# Antibody substitutions against the FAD assembly factor SdhE

The binding site on SdhE, from Pseudomonadota, poses a mixed chemical problem. A helix and its adjoining loop display a tryptophan among arginines, another helix is rich in aspartates, and the N-terminus carries hydrophobic side chains. An antibody Fv must cover this surface while repaying the cost of stripping water from its polar groups.

Target sequence: MSINRGRVRWQCRRALLELDLVFMRFLERHFDRLTDDQLADLDDLLRCDDYDLWAFVNGSKACEVDRWKEMVGLLRQR

Starting Fv: VH: QVQLQESGPGLVKPSQTLSLTCSFSGFSISSSRFGAGWIRQPSGKGLEWLAHIYSMDMKEYNPSLKSRLTISKDTSKNQVSLKITSVTAADTAVYFCARQVTPTGVLDSWGQGTLVTVSS VL: DIQMTQSTSSLSASVGDRVTITCRASQSIRKYLNWYQQKPGKAVKLLIYWASKLQSGVPSRFSGSGSGTDYTLTISSLQQEDFATYFCQQDFSTSETFGQGTKLEIK

Computed backbone of the complex, before any changes:
Amino acid sequence: MSINRGRVRWQCRRALLELDLVFMRFLERHFDRLTDDQLADLDDLLRCDDYDLWAFVNGSKACEVDRWKEMVGLLRQR
Amino acid sequence: QVQLQESGPGLVKPSQTLSLTCSFSGFSISSSRFGAGWIRQPSGKGLEWLAHIYSMDMKEYNPSLKSRLTISKDTSKNQVSLKITSVTAADTAVYFCARQVTPTGVLDSWGQGTLVTVSS
Amino acid sequence: DIQMTQSTSSLSASVGDRVTITCRASQSIRKYLNWYQQKPGKAVKLLIYWASKLQSGVPSRFSGSGSGTDYTLTISSLQQEDFATYFCQQDFSTSETFGQGTKLEIK
Repeated sequence: MSINRGRVRWQCRRALLELDLVFMRFLERHFDRLTDDQLADLDDLLRCDDYDLWAFVNGSKACEVDRWKEMVGLLRQR
Repeated sequence: QVQLQESGPGLVKPSQTLSLTCSFSGFSISSSRFGAGWIRQPSGKGLEWLAHIYSMDMKEYNPSLKSRLTISKDTSKNQVSLKITSVTAADTAVYFCARQVTPTGVLDSWGQGTLVTVSS
Repeated sequence: DIQMTQSTSSLSASVGDRVTITCRASQSIRKYLNWYQQKPGKAVKLLIYWASKLQSGVPSRFSGSGSGTDYTLTISSLQQEDFATYFCQQDFSTSETFGQGTKLEIK
């Protein structure tokens, strides 16, 4: 059972510009080193709409879902 | 309004190459937010996914058919094409194109389909 | 490949009925499950994505549920226009697959 890495990479492209720029940096710096388990957590997080994701990433809303916290942390990194 | 229209030969002889084109209106296939896929349905049977194209660099094919399939995109014409080589009667089906959109990746808009019959 | 099984190929119902259509995956697909409606001569219509999310423009009488391997589509009060064939689809793996379809017919 393996997740489609190429599709997840494409799903990181977002309509909200500020968020898309964050994901572009994340794709460049972190994505290729993710384990399959980390990729599964990212995949689940990506199902949030852009405004909820942006709120997690910019810190205006705390991420209370434990399995997402690592990926949110990586998205917050420069 | 988003519209997709398939175009195909109608009839193809065995061993030839089947060429299909999907024309888009209401959006641009050059956008990084959109992809496209091809799905087929033999008469009275289920749906079979054939291929996706996300960008000129990112393509995916049904593994059982991969050696016979080529998907491509022509952004100047706002079109996506599919070729299937070495066709047999098993390739007779209605062929659909459909649009994918980020972030869901789902097939959110489909064409009405075009029938292709492979007959000697 | 991940096999998608719709155990019922044909289902008879009347307008106003509550209808449930089931779909089972051969392995966990982690809610990568979409539902489509197909009518002869018409474009296939997306109804539900990610197991339970209602596509824009789809009537609220449609709902989806499930996780892991077992998923359902529910129509809470069947309308005349709902008589069609319904397909589930997994897009968890690269080799996407569809269920064989459930045809919903007038009783």

All structures and binding outcomes here are computed, not measured. H: and L: mark the antibody's heavy and light chains, each numbered sequentially, and unprefixed residues belong to SdhE. Each mutant is made from the running best, initially the starting Fv, and compared with it. Only improvements are carried forward.

## L:Trp50Met

In CDR-L2, L:Trp50 rests against Arg47. What is the predicted verdict on methionine?

Result: Neutral. Methionine also lies against Arg47, which suggests that this contact does not require an aromatic ring.

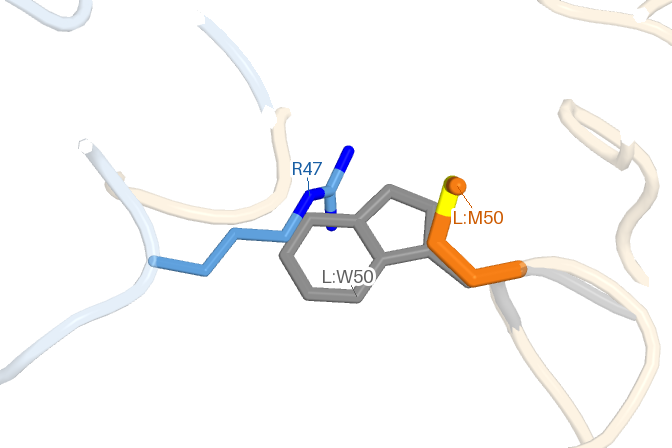
L:Trp50Met beside Arg47, with the old binder overlaid on the new pose, the old side chain gray, the new one orange and target residues blue. Here and below, any dashes link polar atoms that lie close in one sampled model; the text counts only contacts that most of the models share.

## L:Asp91Gly

The backbone of L:Asp91, in CDR-L3, hydrogen-bonds to Arg7. Is predicted binding stronger or weaker with glycine?

Result: Weaker. The mutant cannot be placed reliably on the target, so its contacts are unknown. Glycine may loosen the loop that presents this backbone.

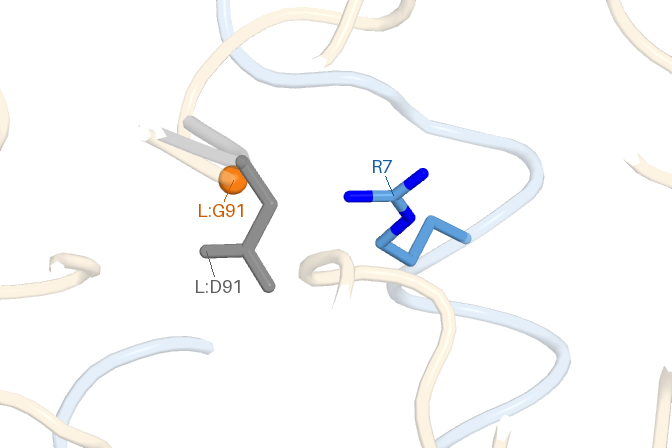
L:Asp91Gly beside Arg7, with the mutant overlaid on the earlier pose.

## H:Thr102Gln

In CDR-H3, H:Thr102 touches Trp10 and hydrogen-bonds to the Arg13 backbone. Would the glutamine mutant be expected to bind better or worse?

Result: Far better in the prediction, and it becomes the running best. Glutamine hydrogen-bonds to the Trp10 backbone and lies against Trp10 and Gln11. Its longer, neutral side chain probably reaches this helix end more comfortably. Elsewhere, L:Gln27 and L:Ser93 gain contacts with Met1, while H:Thr104 loses its bond to Gln11.

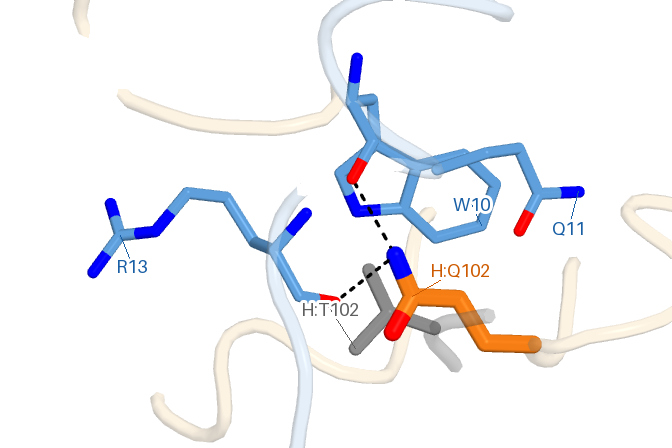
H:Thr102Gln with Trp10, Gln11 and Arg13.

## L:Ser93Thr

L:Ser93, in CDR-L3, touches Met1. Should we expect the threonine mutant to bind worse?

Result: No, predicted binding is about the same. Threonine keeps the Met1 contact, and its extra methyl group apparently adds little.

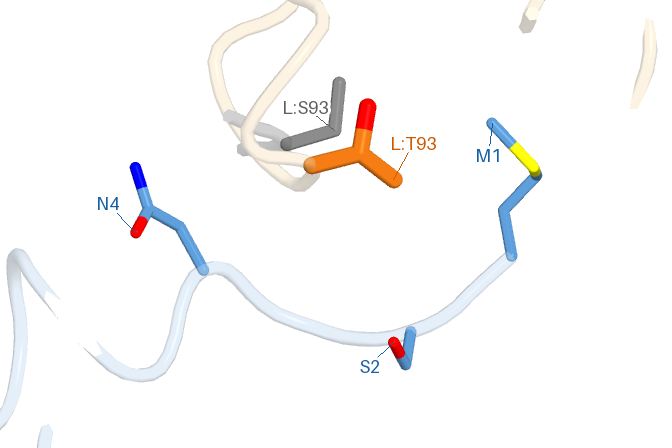
L:Ser93Thr with Met1, Ser2 and Asn4.

## H:Gly105Pro

H:Gly105, in CDR-H3, only grazes Arg7, Trp10 and Gln11. Does proline disrupt the modelled association?

Result: No, it promotes the modelled association, and this mutant becomes the running best. Proline nestles against those residues and Arg47. It may help by filling space, by restraining a flexible backbone, or both.

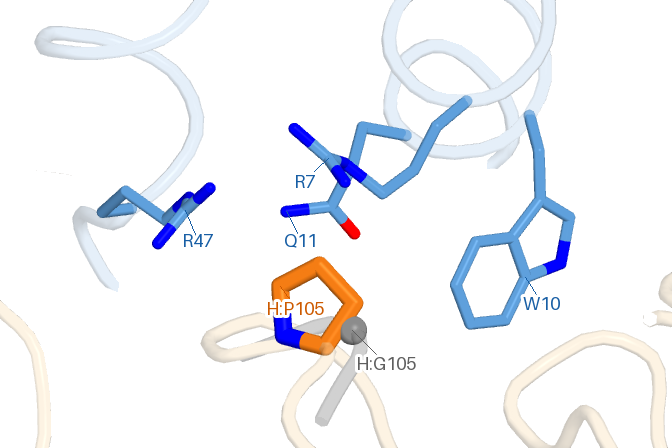
H:Gly105Pro with Arg7, Trp10, Gln11 and Arg47.

## L:Tyr32Leu

In CDR-L1, L:Tyr32 contacts Ile3 and Asp43, hydrogen-bonding to the latter. What is the computed verdict on leucine?

Result: Neutral. Leucine merely brushes Arg7, Asp43 and Arg47, while H:Arg33 gains a contact with Ala15. The contacts do not explain why losing the tyrosine costs so little.

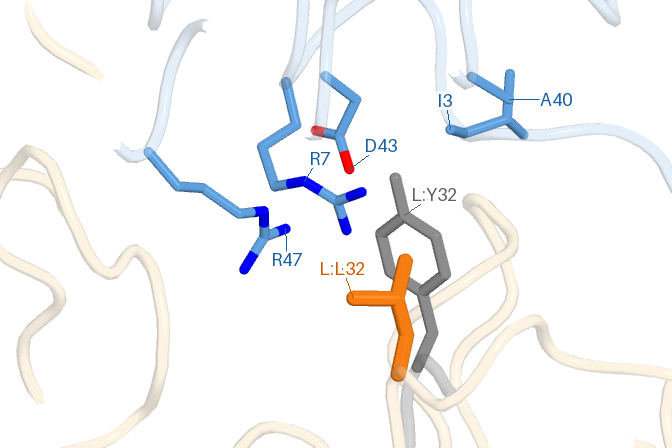
L:Tyr32Leu with Ile3, Arg7, Ala40, Asp43 and Arg47.

## L:Ser93Thr in the H:Pro105 background

L:Ser93 still touches Met1 now that CDR-H3 has changed. Is predicted binding stronger or weaker with threonine?

Result: Neither; about equal. Threonine again meets Met1, so the two small hydroxyl side chains seem interchangeable in both backgrounds.

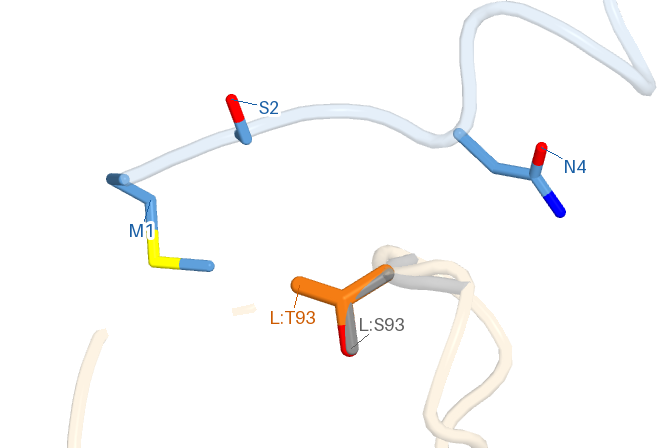
L:Ser93Thr beside Met1, Ser2 and Asn4.

## H:Met58Glu

In CDR-H2, H:Met58 lies against Arg9 and Trp10. Would the glutamate mutant be expected to bind better or worse?

Result: Far worse, by prediction. Glutamate finds no lasting target contact. H:Ser55 gains a hydrogen bond to Trp10, but L:Trp50 leaves Arg47. The substitution probably trades useful nonpolar packing for a charge that is costly to desolvate. A nearby arginine does not guarantee a salt bridge.

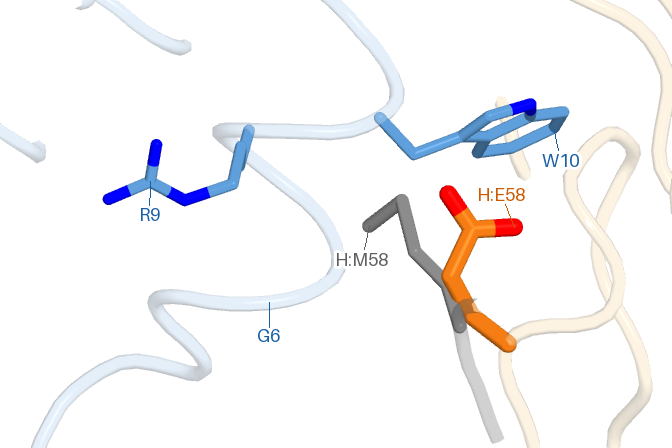
H:Met58Glu with Gly6, Arg9 and Trp10.

## H:Gln102Trp

In the running best, H:Gln102 touches Trp10 and hydrogen-bonds to Gln11 and the backbones of Trp10 and Arg13. Should we expect the tryptophan mutant to bind worse?

Result: No, about the same in the model. Tryptophan spreads across Trp10, Arg13 and Arg14 and hydrogen-bonds to the Gln11 and Arg13 backbones. Like glutamine, it is a neutral hydrogen-bond donor, which may explain why it serves equally well despite its bulk.

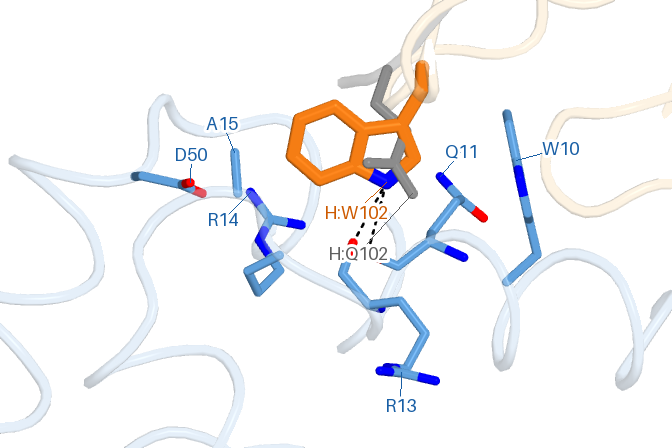
H:Gln102Trp with Trp10, Gln11, Arg13, Arg14, Ala15 and Asp50.

## L:Arg30Tyr

L:Arg30, in CDR-L1, forms a salt bridge with Asp37 and touches Ala40. Does tyrosine disrupt the predicted association?

Result: No, it is essentially unaffected. Tyrosine makes no persistent target contact, while H:Gln100 gains one with Trp10. The salt bridge may be worth little because water competes for both charges.

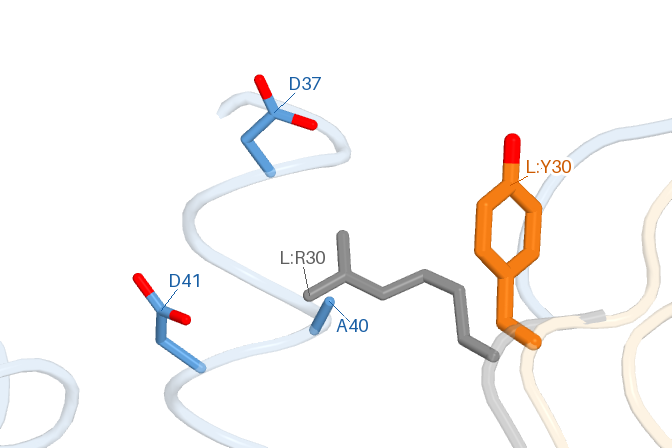
L:Arg30Tyr with Asp37, Ala40 and Asp41.

## L:Asp91Glu

L:Asp91 still bonds to Arg7 through its backbone. What is the predicted verdict on the longer acid, glutamate?

Result: Detrimental. Glutamate keeps that bond and adds a salt bridge to Arg7, so the contacts do not account for the loss. Since glycine also falls short, aspartate's particular size and shape may support the loop.

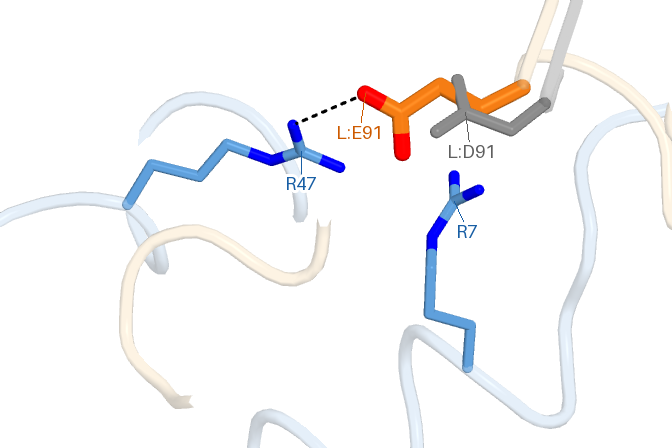
L:Asp91Glu with Arg7 and Arg47.

## H:Gln102Leu

H:Gln102 hydrogen-bonds to Gln11 and the Trp10 and Arg13 backbones. Is computed binding stronger or weaker with leucine?

Result: Weaker. Leucine sits against Trp10 and Gln11 but makes none of those bonds. It probably covers polar groups without offering them a partner.

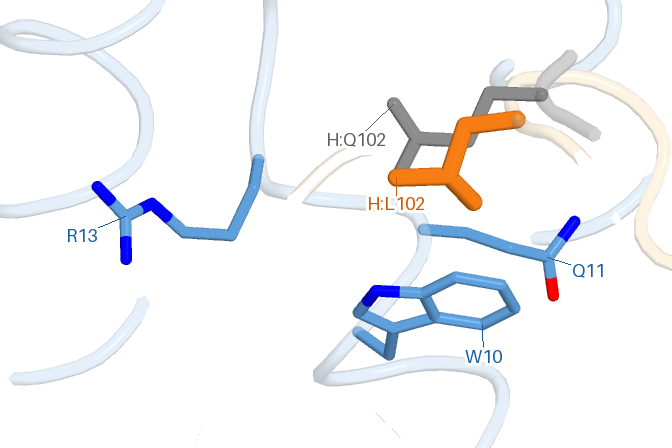
H:Gln102Leu with Trp10, Gln11 and Arg13.

## H:Gln102Arg

H:Gln102 engages Trp10, Gln11 and Arg13 through hydrogen bonds. Would the arginine mutant be expected to bind better or worse?

Result: Far worse in the prediction. Arginine retains the bonds to the Trp10 and Arg13 backbones and lies against Trp10, Gln11 and Arg13, so contacts alone do not explain the drop. A likely cause is its positive charge near Arg13 and Arg14.

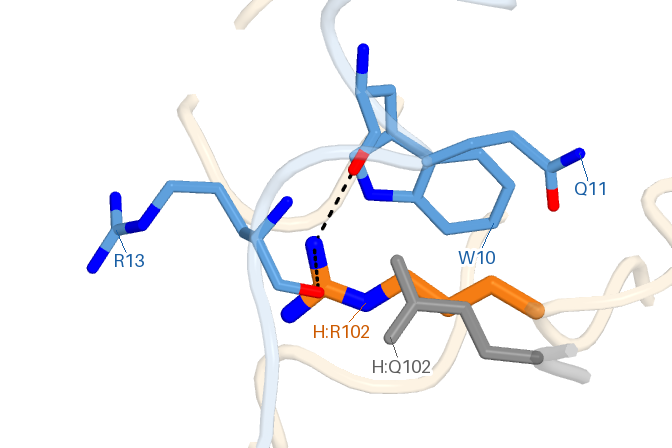
H:Gln102Arg with Trp10, Gln11 and Arg13.

## L:Phe92His

In CDR-L3, L:Phe92 rests on Ser2 and Ile3, and its backbone hydrogen-bonds to that of Asn4. Should we expect the histidine mutant to bind worse?

Result: Yes, predicted binding is far worse. Histidine instead touches Met1 and bonds to Arg7 through its backbone, while H:Pro105 loses contact with Trp10 and Gln11. The smaller, more polar ring seems to hold the N-terminal segment poorly, with effects reaching the heavy chain.

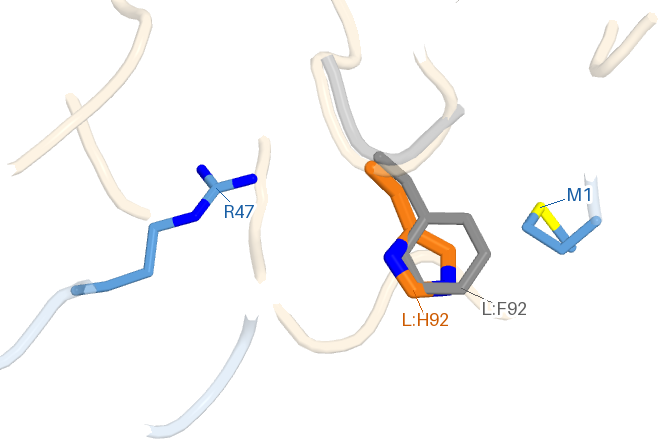
L:Phe92His with Met1 and Arg47, the old binder overlaid on the new pose.

## H:Ser32Ile

The backbone of H:Ser32, in CDR-H1, hydrogen-bonds to Trp10. Does isoleucine disrupt the modelled association?

Result: No, modelled association improves, and this mutant becomes the running best. Isoleucine exchanges that bond for packing against Arg13, Arg14 and Ala15, and H:Ser55 gains a hydrogen bond to Trp10. Arginines have nonpolar stems, which may be why a hydrocarbon side chain suits this charged loop.

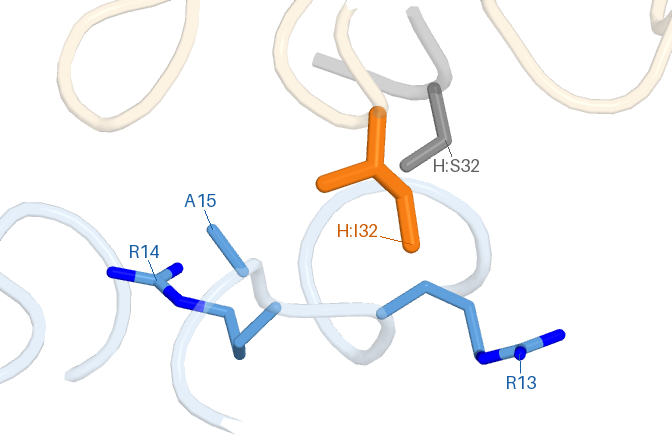
H:Ser32Ile with Arg13, Arg14 and Ala15.

## H:Gln102Leu in the H:Ile32 background

H:Gln102 now touches Trp10 and Gln11 and still bonds to the Trp10 and Arg13 backbones. What is the predicted verdict on leucine here?

Result: Strongly detrimental. Leucine keeps the packing but loses the bonds. H:Ile32 also parts from Arg14 and Ala15, and H:Pro103 loses its backbone bond to Gln11. Glutamine may therefore help position other binder residues, which would explain the larger penalty.

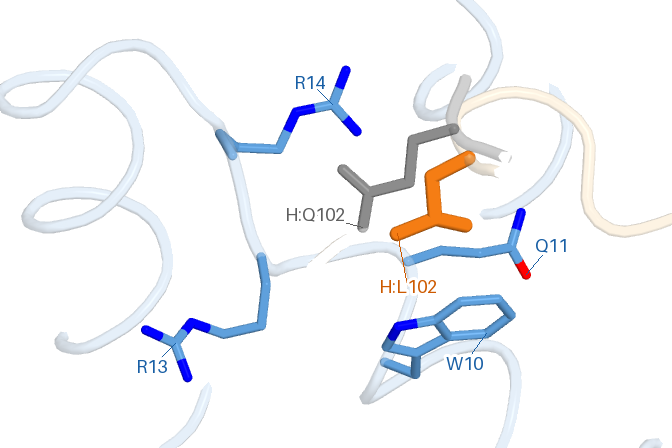
H:Gln102Leu with Trp10, Gln11, Arg13 and Arg14.

## H:Pro105Ala

H:Pro105 contacts Arg7, Trp10, Gln11 and Arg47. Is predicted binding stronger or weaker with alanine?

Result: Neither; about equal. Alanine keeps only the Trp10 contact, and the H:Phe34 backbone gains a bond to Trp10. Proline's advantage over glycine may thus come from touching Trp10 or reducing flexibility, both of which alanine also does.

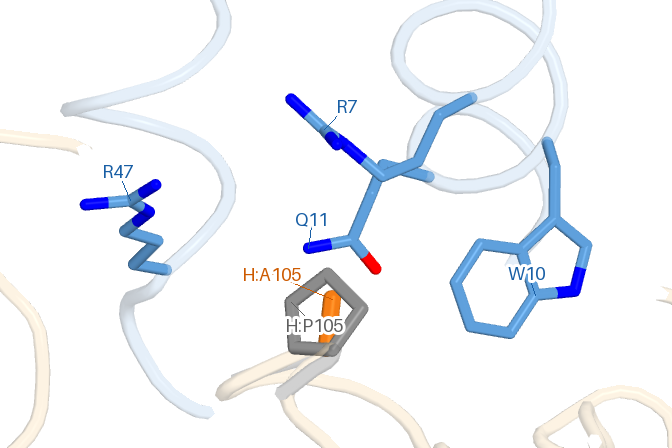
H:Pro105Ala with Arg7, Trp10, Gln11 and Arg47.

## L:Phe92Val

L:Phe92 still covers Ser2 and Ile3 and pairs its backbone with that of Asn4. Would the valine mutant be expected to bind better or worse?

Result: Worse, as computed. Valine preserves the Asn4 bond but shifts to Met1, which loses its contacts with L:Gln27 and L:Ser93. Taken with histidine, this suggests that both size and hydrophobicity matter here.

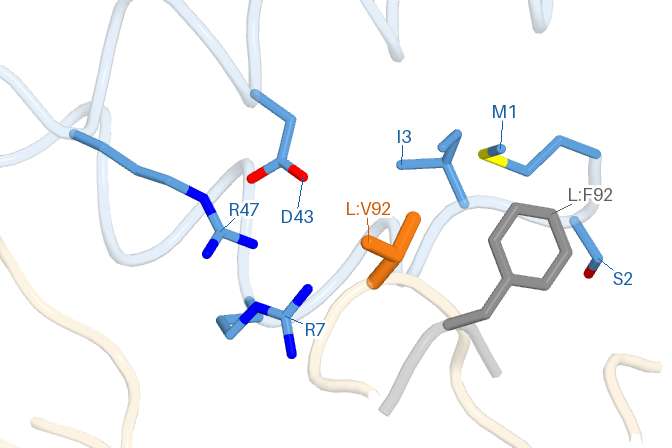
L:Phe92Val with Met1, Ser2, Ile3, Arg7, Asp43 and Arg47.

## H:Ser32Ile/H:Thr102Gln/H:Gly105Pro

The overall best design carries these three substitutions. It is predicted to bind far better than the starting Fv, and its interface is modelled with confidence.

Final Fv: VH: QVQLQESGPGLVKPSQTLSLTCSFSGFSISSIRFGAGWIRQPSGKGLEWLAHIYSMDMKEYNPSLKSRLTISKDTSKNQVSLKITSVTAADTAVYFCARQVQPTPVLDSWGQGTLVTVSS VL: DIQMTQSTSSLSASVGDRVTITCRASQSIRKYLNWYQQKPGKAVKLLIYWASKLQSGVPSRFSGSGSGTDYTLTISSLQQEDFATYFCQQDFSTSETFGQGTKLEIK

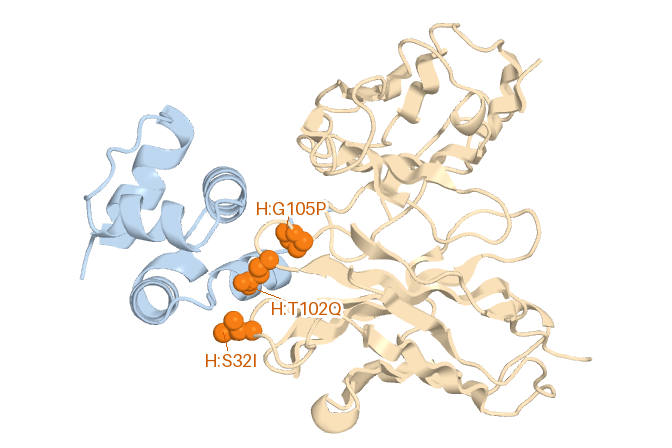
The whole final complex, with SdhE pale blue, the Fv pale orange and the H:Ser32Ile/H:Thr102Gln/H:Gly105Pro side chains as orange spheres.

## What SdhE wants from a binder

Around Trp10 and the following loop, the predictions favor uncharged side chains. H:102 does best with a neutral donor of good reach, glutamine or tryptophan, bonding to the target's backbone. Nonpolar packing surrounds it: isoleucine at H:32, methionine at H:58, and proline or alanine at H:105.

Toward the N-terminus, they favor phenylalanine at L:92 against Ser2 and Ile3, and aspartate at L:91 beside Arg7. L:30, L:32, L:50 and L:93 each tolerate the one alternative tried.

The predictions argue against arginine, leucine or threonine at H:102, glutamate at H:58, glycine at H:105, glycine or glutamate at L:91, and histidine or valine at L:92. Salt bridges are a poor guide here: one is lost without predicted cost, and another appears in a mutant predicted to bind worse.